# A nanobody against a Fontibacillus phosphopantetheine attachment site

The starting design is a 113-residue nanobody with no well-defined position on its target, a phosphopantetheine attachment site from Fontibacillus that may be one domain of a larger protein. All structures and binding effects here are computed rather than measured, and they may be mistaken.

Target sequence: MNNTVYATIEATEIELLKIWRQLLNREVIDTTSNFFTLGCHSLLLVQAIEMIENKFNIRLSFETLLENLTIKDLVTVLHRESNGKVLIHETSNDNKKILNLLSDLDSLED

Starting nanobody sequence: QVQLQESGGGLVQAGGSLRLSCAASGNTSGLYDMGWYRQAPGKEREFVAAILLDRFTKYADSVKGRFTISRDNAKNTVYLQMNSLKPEDTAVYYCASIGNGYWGQGTQVTVSS

Here is the predicted structure of the unmutated complex.
């Protein structure tokens, strides 16, 4: 089993939502809203490009992001540029956190 | 603290042109991304045009090919050239510093048929 899991359209949208929630510090985001309506500025969009590359190993140009100004549009772009094989990177830190939590729970016996 | 003031609105016949100006004053350093938004009666405010990092321009589909955003940094002023105006373009037009939360008070554009 490789460390990369192919994503559905729905899983890709969820990961992009997490990125935009972090960038905007906002829980409710309409995935069909234009980023400029959401209040994104150029620096924030550059940060999004870096976060998308870290998550999906796909580096979008600034122009590509400007041509695809909604989360739903970006889902389509990511799937198109990967020929439908979008990859979500899982990190060892997440796995280590789960193993550490399980170890802590075992030690709380009685 | 930044103040944005729009001007150049007015009444124009369909097919006509207007040029809106947005003068920025105060501490204008850091205003990298500027834009125009509009709000028609009974509608939500909508994106019209943006100029980003003094070079990248983006437009709403409804105005593409008719409107042009530009910027004169020596005058701290952003412009919106509006050509081939339609009654549907009737709205209050707002200048904004995108991401910084600064908005002008708006200028009325009315396009008569």
């Amino acid at each position: 089993m490789n460390n990369t899991v192919y994503a559905t359209i729905e899983a890709t949208e969820i990961e992009l939502l997490k990125i935009w929630r972090q960038l905007l510090n906002r829980e409710v985001i309409d995935t069909t809203s234009n980023f400029f309506t959401l209040g994104c500025h150029s620096l924030l969009l550059v940060q999004a490009i870096e976060m998308i590359e870290n998550k999906f190993n796909i580096r979008l140009s600034f122009e590509t992001l400007l041509e695809n100004l909604t989360i739903k549009d970006l889902v389509t772009v990511l799937h198109r540029e990967s020929n439908g094989k979008v990859l979500i990177h899982e990190t060892s830190n997440d796995n280590k956190k789960i193993l550490n939590l399980l170890s802590d729970l075992d030690s709380l016996e009685d | 603290q930044v103040q944005l003031q729009e001007s150049g609105g007015g009444l124009v016949q369909a097919g006509g042109s207007l040029r809106l100006s947005c003068a920025a004053s105060g501490n204008t350093s850091g205003l990298y991304d500027m834009g125009w938004y509009r709000q028609a009666p009974g509608k939500e405010r909508e994106f019209v045009a943006a100029i980003l990092l003094d070079r990248f321009t983006k437009y709403a589909d409804s105005v593409k090919g008719r409107f042009t955003i530009s910027r004169d940094n020596a005058k701290n002023t952003v412009y919106l050239q509006m050509n081939s105006l339609k009654p549907e373009d009737t709205a209050v037009y707002y200048c904004a510093s995108i991401g910084n939360g600064y908005w002008g008070q708006g200028t009325q554009v009315t396009v008569s048929s």

Residues are numbered sequentially along each chain, without an antibody numbering scheme. Each design is made from the best design so far and compared with it.

## 1. K58S

K58S, in the nanobody's CDR2 loop, greatly improves predicted binding. The nanobody now settles on the target, with Ser58 lying against target Phe36 and Leu66 and hydrogen bonding to the Leu66 backbone. A short polar side chain may fit beside these hydrophobic helix residues more easily than a long, charged lysine. The mutation is carried forward.

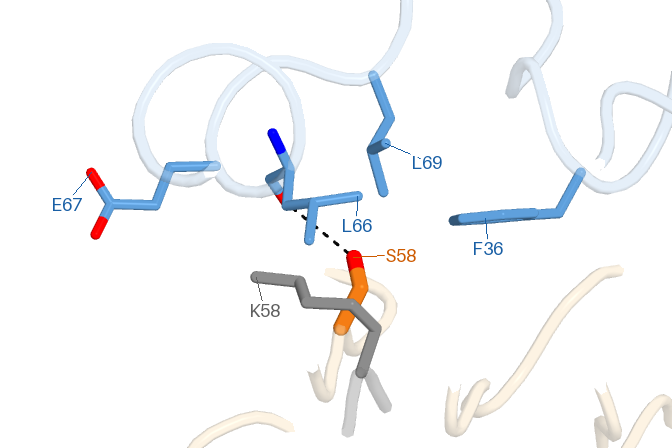
K58S near target Phe36, Leu66, Glu67 and Leu69, with the old side chain gray, the new one orange and target residues blue. Dashes in these pictures mark polar contacts in a single prediction; some don't hold up in repeat predictions, and the text doesn't count them.

## 2. L52F/G99T

Together, L52F in CDR2 and G99T in CDR3 are predicted to be severely damaging. Binder Leu52 sits among target Phe36, Ser42, Phe62 and Leu66, while Gly99 only grazes target His41. With both replaced, the model finds no reliable placement. A phenyl ring could crowd the leucine's site, but this design cannot separate the two mutations.

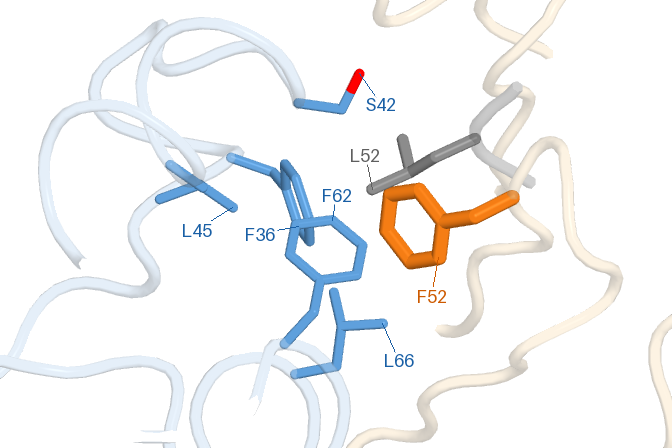
L52F with target Phe36, Ser42, Leu45, Phe62 and Leu66.

## 3. G99L

G99L leaves predicted binding essentially unchanged. Unlike glycine, Leu99 has a side chain to rest against target His41 and Leu43, and binder Leu53 also reaches target Phe62. However, binder Ala50 and Ser58 lose contact with Phe36, and Leu52 with Ser42. The gains and losses may cancel, and the mutation is not adopted here.

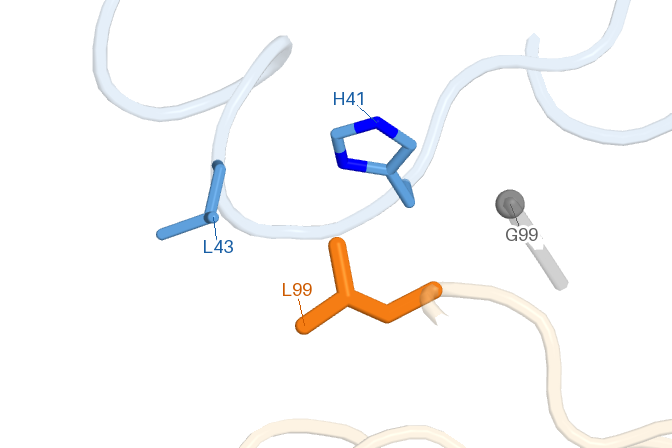
G99L beside target His41 and Leu43.

## 4. S58W

S58W scores far below the best design so far. Serine's contacts with target Phe36 and Leu66 give way to an uncertain pose. Tryptophan offers ample hydrophobic surface, but its rigid double ring is probably too large for this spot.

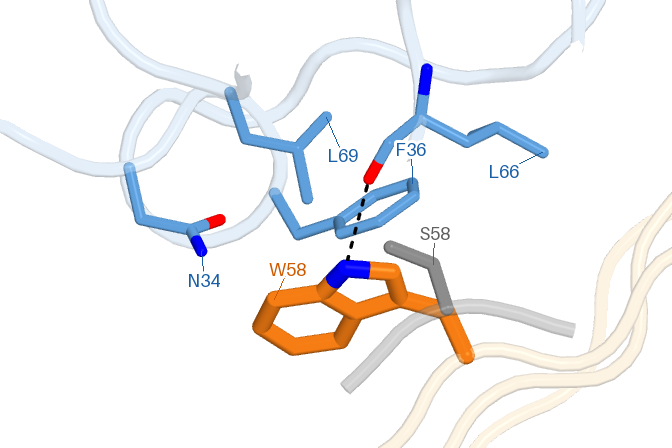
S58W with target Asn34, Phe36, Leu66 and Leu69.

## 5. S58M

Predicted binding is sharply reduced by S58M. Methionine still touches target Phe36 and Leu66 and extends to Leu69, but serine's hydrogen bond to the Leu66 backbone disappears, as does the contact of binder Ala50 with Phe36. These changes may contribute, though they do not clearly explain so large a drop.

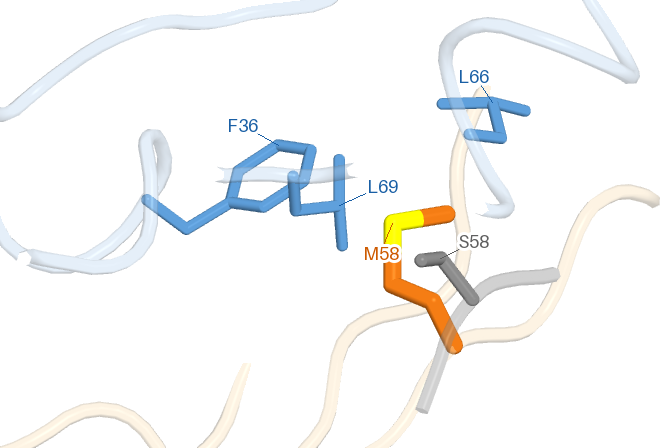
S58M against target Phe36, Leu66 and Leu69.

## 6. D33F

D33F, in CDR1, is computed to be highly unfavorable. Binder Asp33 rests against target Ser42 and hydrogen bonds to both its side chain and its backbone. Phenylalanine cannot replace those bonds and adds considerable bulk. The variant has no dependable pose, suggesting that the aspartate helps locate the nanobody.

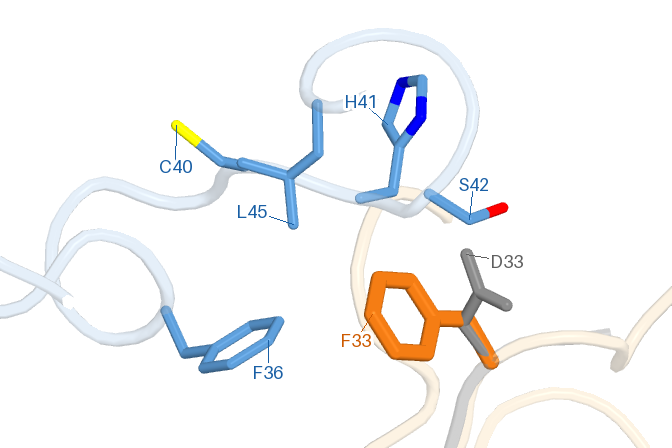
D33F laid onto the earlier design's pose, with target Phe36, Cys40, His41, Ser42 and Leu45.

## 7. L52P

The mutation L52P is predicted to be very harmful. Proline keeps leucine's contacts with target Phe62 and Leu66 but no longer reaches Phe36 or Ser42. New contacts of binder Leu53 with Phe62 and binder Phe56 with target Glu63 do not compensate. Proline's compact ring probably underfills the site and may also constrain the CDR2 backbone.

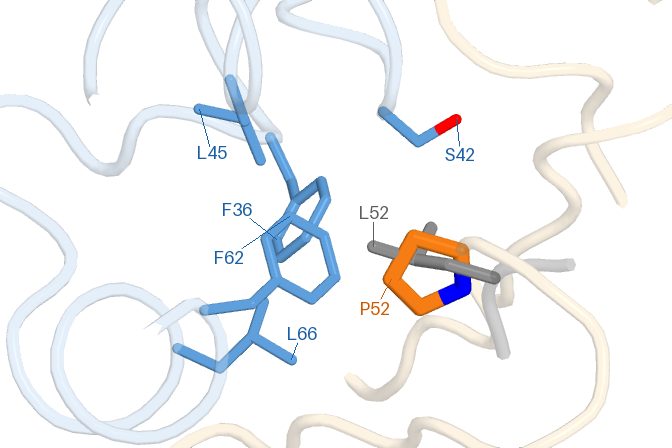
L52P among target Phe36, Ser42, Leu45, Phe62 and Leu66.

## 8. L52F

On its own, L52F greatly reduces predicted binding. Leucine's fit among target Phe36, Ser42, Phe62 and Leu66 is lost, and no clear pose replaces it. This mutation is therefore enough to account for design 2, leaving the effect of G99T unknown. Since proline also fares badly, the site appears to select for shape as well as hydrophobicity.

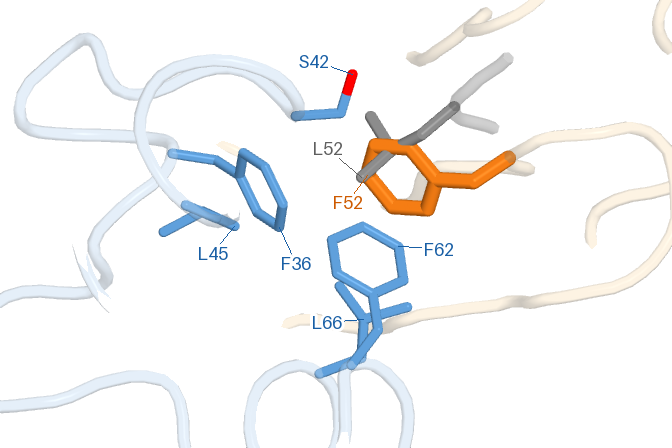
L52F alone, with target Phe36, Ser42, Leu45, Phe62 and Leu66.

## 9. D33T

D33T scores far below the best design so far. The hydrogen bonds to target Ser42 vanish along with any settled placement. Threonine is small and polar, so bulk alone is unlikely to explain the sensitivity of this position. Its hydroxyl probably cannot match the reach, charge and geometry of aspartate's carboxylate.

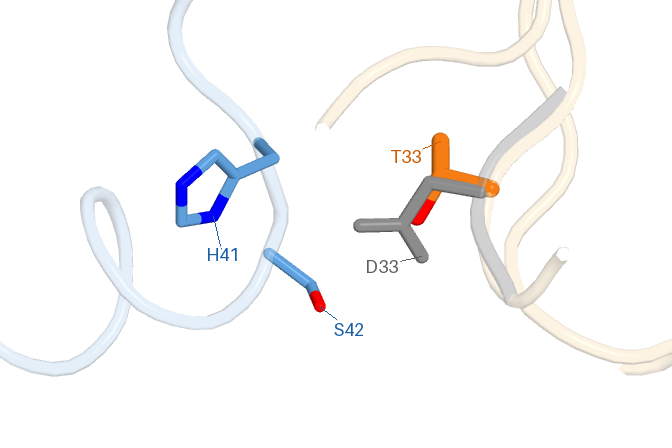
D33T laid onto the earlier design's pose, near target His41 and Ser42.

## 10. S58D/I98V

The pair S58D/I98V is computed to be strongly unfavorable. Before mutation, binder Ser58 meets target Phe36 and Leu66, and Ile98 in CDR3 meets Phe36 and His41. Afterward the pose is unresolved. Aspartate brings a charge to a hydrophobic patch and valine shortens the CDR3 side chain, so either or both could be responsible.

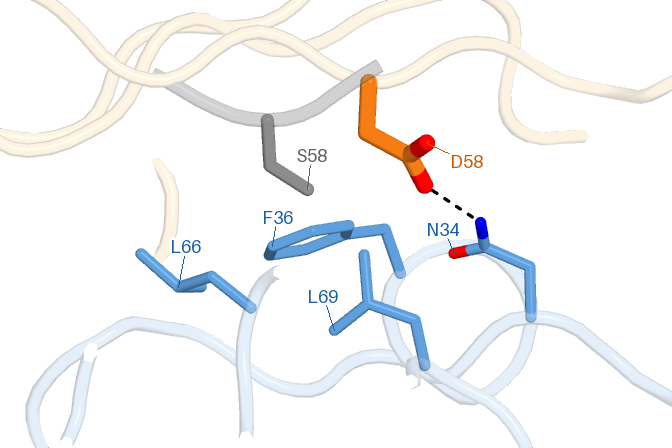
S58D with target Asn34, Phe36, Leu66 and Leu69.

## 11. S58F

With S58F, predicted binding is greatly reduced. Phenylalanine might seem a natural partner for target Phe36 and Leu66, which serine touches, yet the model cannot place this variant reliably. Together with tryptophan, it suggests that position 58 has little room for an aromatic ring.

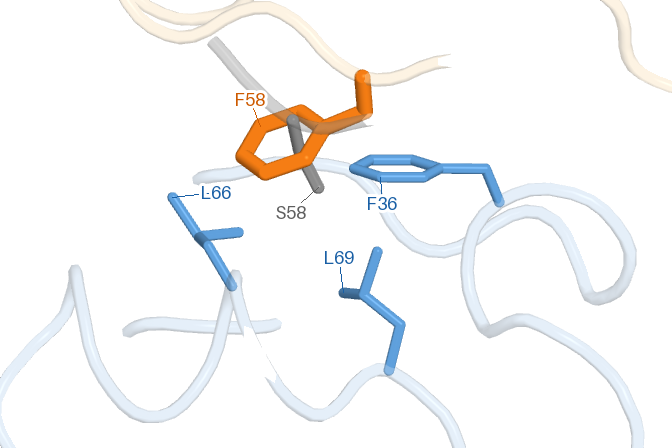
S58F near target Phe36, Leu66 and Leu69.

## 12. S58I

S58I is predicted to be tolerated, scoring about level with the best design so far. Isoleucine gives up the backbone hydrogen bond and contacts target Phe36, Leu66 and Leu69. Binder Phe47 gains target Thr37 and Leu53 gains Phe62, while Ala50 loses Phe36 and Leu52 loses Ser42 and Phe62.

The hydrogen bond thus appears dispensable. Methionine touches the same target residues and fares much worse, so isoleucine's shorter, branched shape may matter. Ser58 stays.

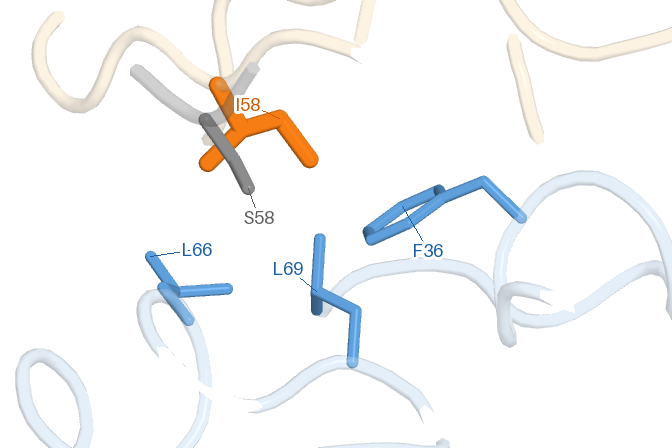
S58I against target Phe36, Leu66 and Leu69.

## 13. D33I

D33I is predicted to be highly damaging. Isoleucine resembles aspartate in size but cannot form its side-chain hydrogen bonds to target Ser42, and the nanobody again lacks a definite pose. Aromatic, hydroxyl and aliphatic replacements all point to a preference for the carboxylate.

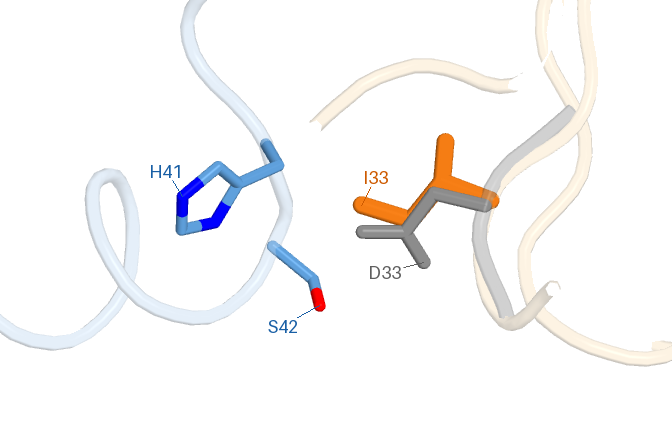
D33I laid onto the earlier design's pose, near target His41 and Ser42.

## 14. S58K/I98L

S58K/I98L scores below the best design so far. The restored lysine keeps serine's contacts, including the bond to the Leu66 backbone, and adds contact with target Leu69 and a salt bridge to Glu67. Leu98, however, only brushes target Phe36 and His41, where isoleucine sits snugly. Binder Tyr37 and Ala50 also lose Phe36, and Leu52 loses Ser42.

Lysine can evidently fit in this background, but the looser packing around Phe36 may outweigh its salt bridge. Neither mutation can be blamed alone.

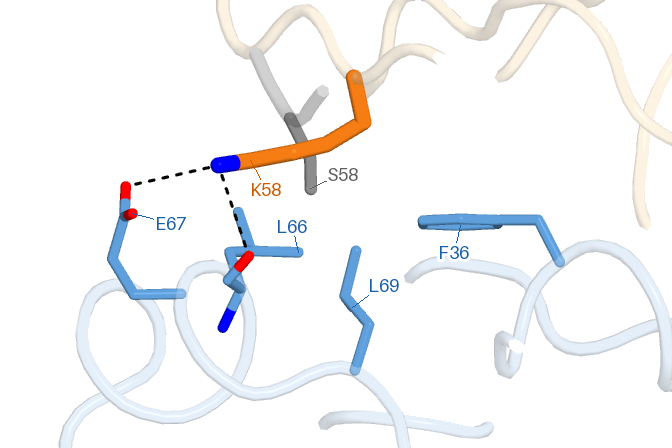
S58K with target Phe36, Leu66, Glu67 and Leu69.

## 15. I98M

I98M is predicted to be advantageous. Methionine keeps isoleucine's contact with target Phe36 and gives up His41. Elsewhere, binder Phe47 gains target Thr37, Leu53 gains Phe62 and Phe56 gains Glu63, while Ala50 and Ser58 lose Phe36 and Leu52 loses Ser42.

A flexible, unbranched side chain may adapt better to the Phe36 ring. Similar shifts elsewhere occur in designs that do not improve, so the contacts alone do not explain the gain. I98M joins K58S in the best design so far.

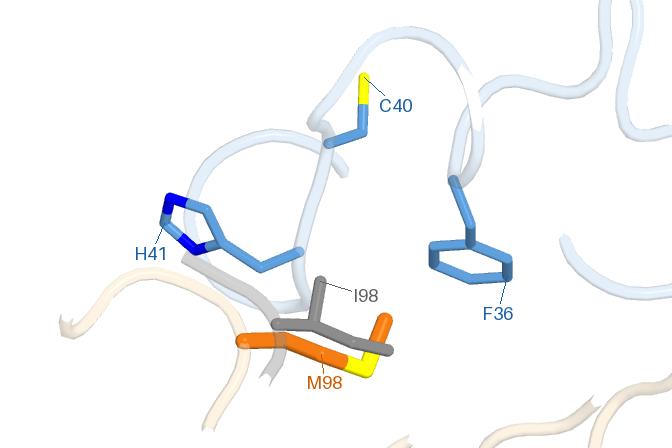
I98M beside target Phe36, Cys40 and His41.

## 16. D33S/L52M

Combining D33S and L52M is predicted to be very harmful. The pose shifts, and Ser33 lies against target Phe36 and Leu66 instead of bonding to Ser42 as aspartate does. Met52 retains leucine's contacts with Phe36, Phe62 and Leu66 and adds Ser42, but binder Leu53 loses Ser42 and Phe62, and Phe56 loses Glu63. Losing the aspartate anchor would fit the earlier results, although methionine's share is unknown.

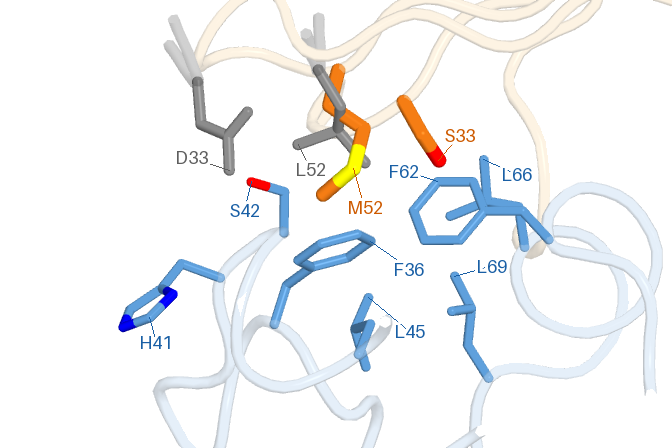
D33S/L52M with target Phe36, His41, Ser42, Leu45, Phe62, Leu66 and Leu69.

## 17. T57R/G99L

T57R/G99L improves predicted binding. Leu99 rests on target His41 and Leu43, where glycine only skims His41. Position 57, in CDR2, makes no lasting contact with the target as either threonine or arginine.

G99L alone is neutral in design 3, before I98M. The gain could therefore come from Leu99 working with its new neighbor, from an indirect effect of Arg57, or from both. Both mutations are kept.

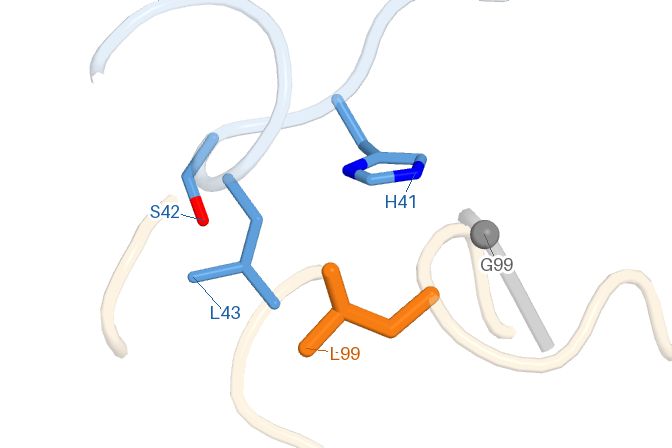
G99L with target His41, Ser42 and Leu43.

## The final design

Design 17 is the best overall. It carries T57R/K58S/I98M/G99L, scores far above the starting design and has a well-defined predicted interface.

Final nanobody sequence: QVQLQESGGGLVQAGGSLRLSCAASGNTSGLYDMGWYRQAPGKEREFVAAILLDRFRSYADSVKGRFTISRDNAKNTVYLQMNSLKPEDTAVYYCASMLNGYWGQGTQVTVSS

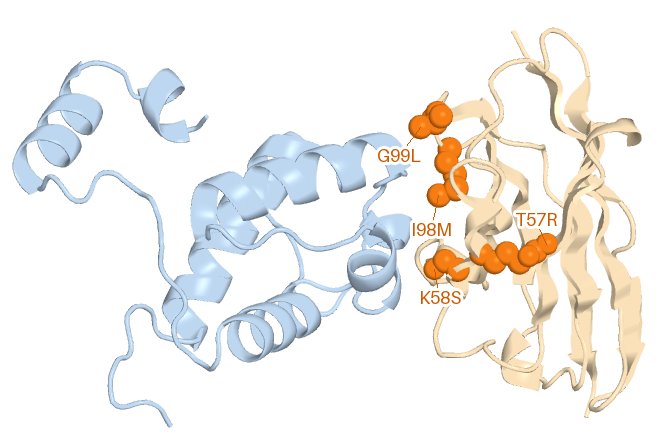
The final complex, with the target pale blue, the nanobody pale orange and side chains that differ from the start shown as orange spheres.

## What this target wants from a binder

The predictions favor close packing on the hydrophobic patch formed by target Phe36, Phe62 and Leu66. Binder Leu52 meets Phe36 and Leu66, Leu53 meets Phe62 and Ser42, and Phe56 meets Phe62, Glu63 and Leu66. The framework also takes part, although its residues are never varied: Tyr37 packs against Phe36 and hydrogen bonds to its backbone, while Phe47 touches Asn34, Phe36 and Thr37 and bonds to Thr37 through its own backbone.

Beside this patch, the predictions favor aspartate at binder position 33 as a polar anchor on target Ser42. In CDR3 they favor flexible Met98 against Phe36, with Leu99 on His41 and Leu43 as part of a pair with Arg57. Position 58 does best with serine or isoleucine. Ser58 makes no steady contact in the final model, so its value may lie partly in staying out of the way.

The predictions argue against replacing Asp33, against phenylalanine or proline at position 52, and against aromatic rings or methionine at position 58. On this surface, they reward a good fit more consistently than added hydrophobic bulk.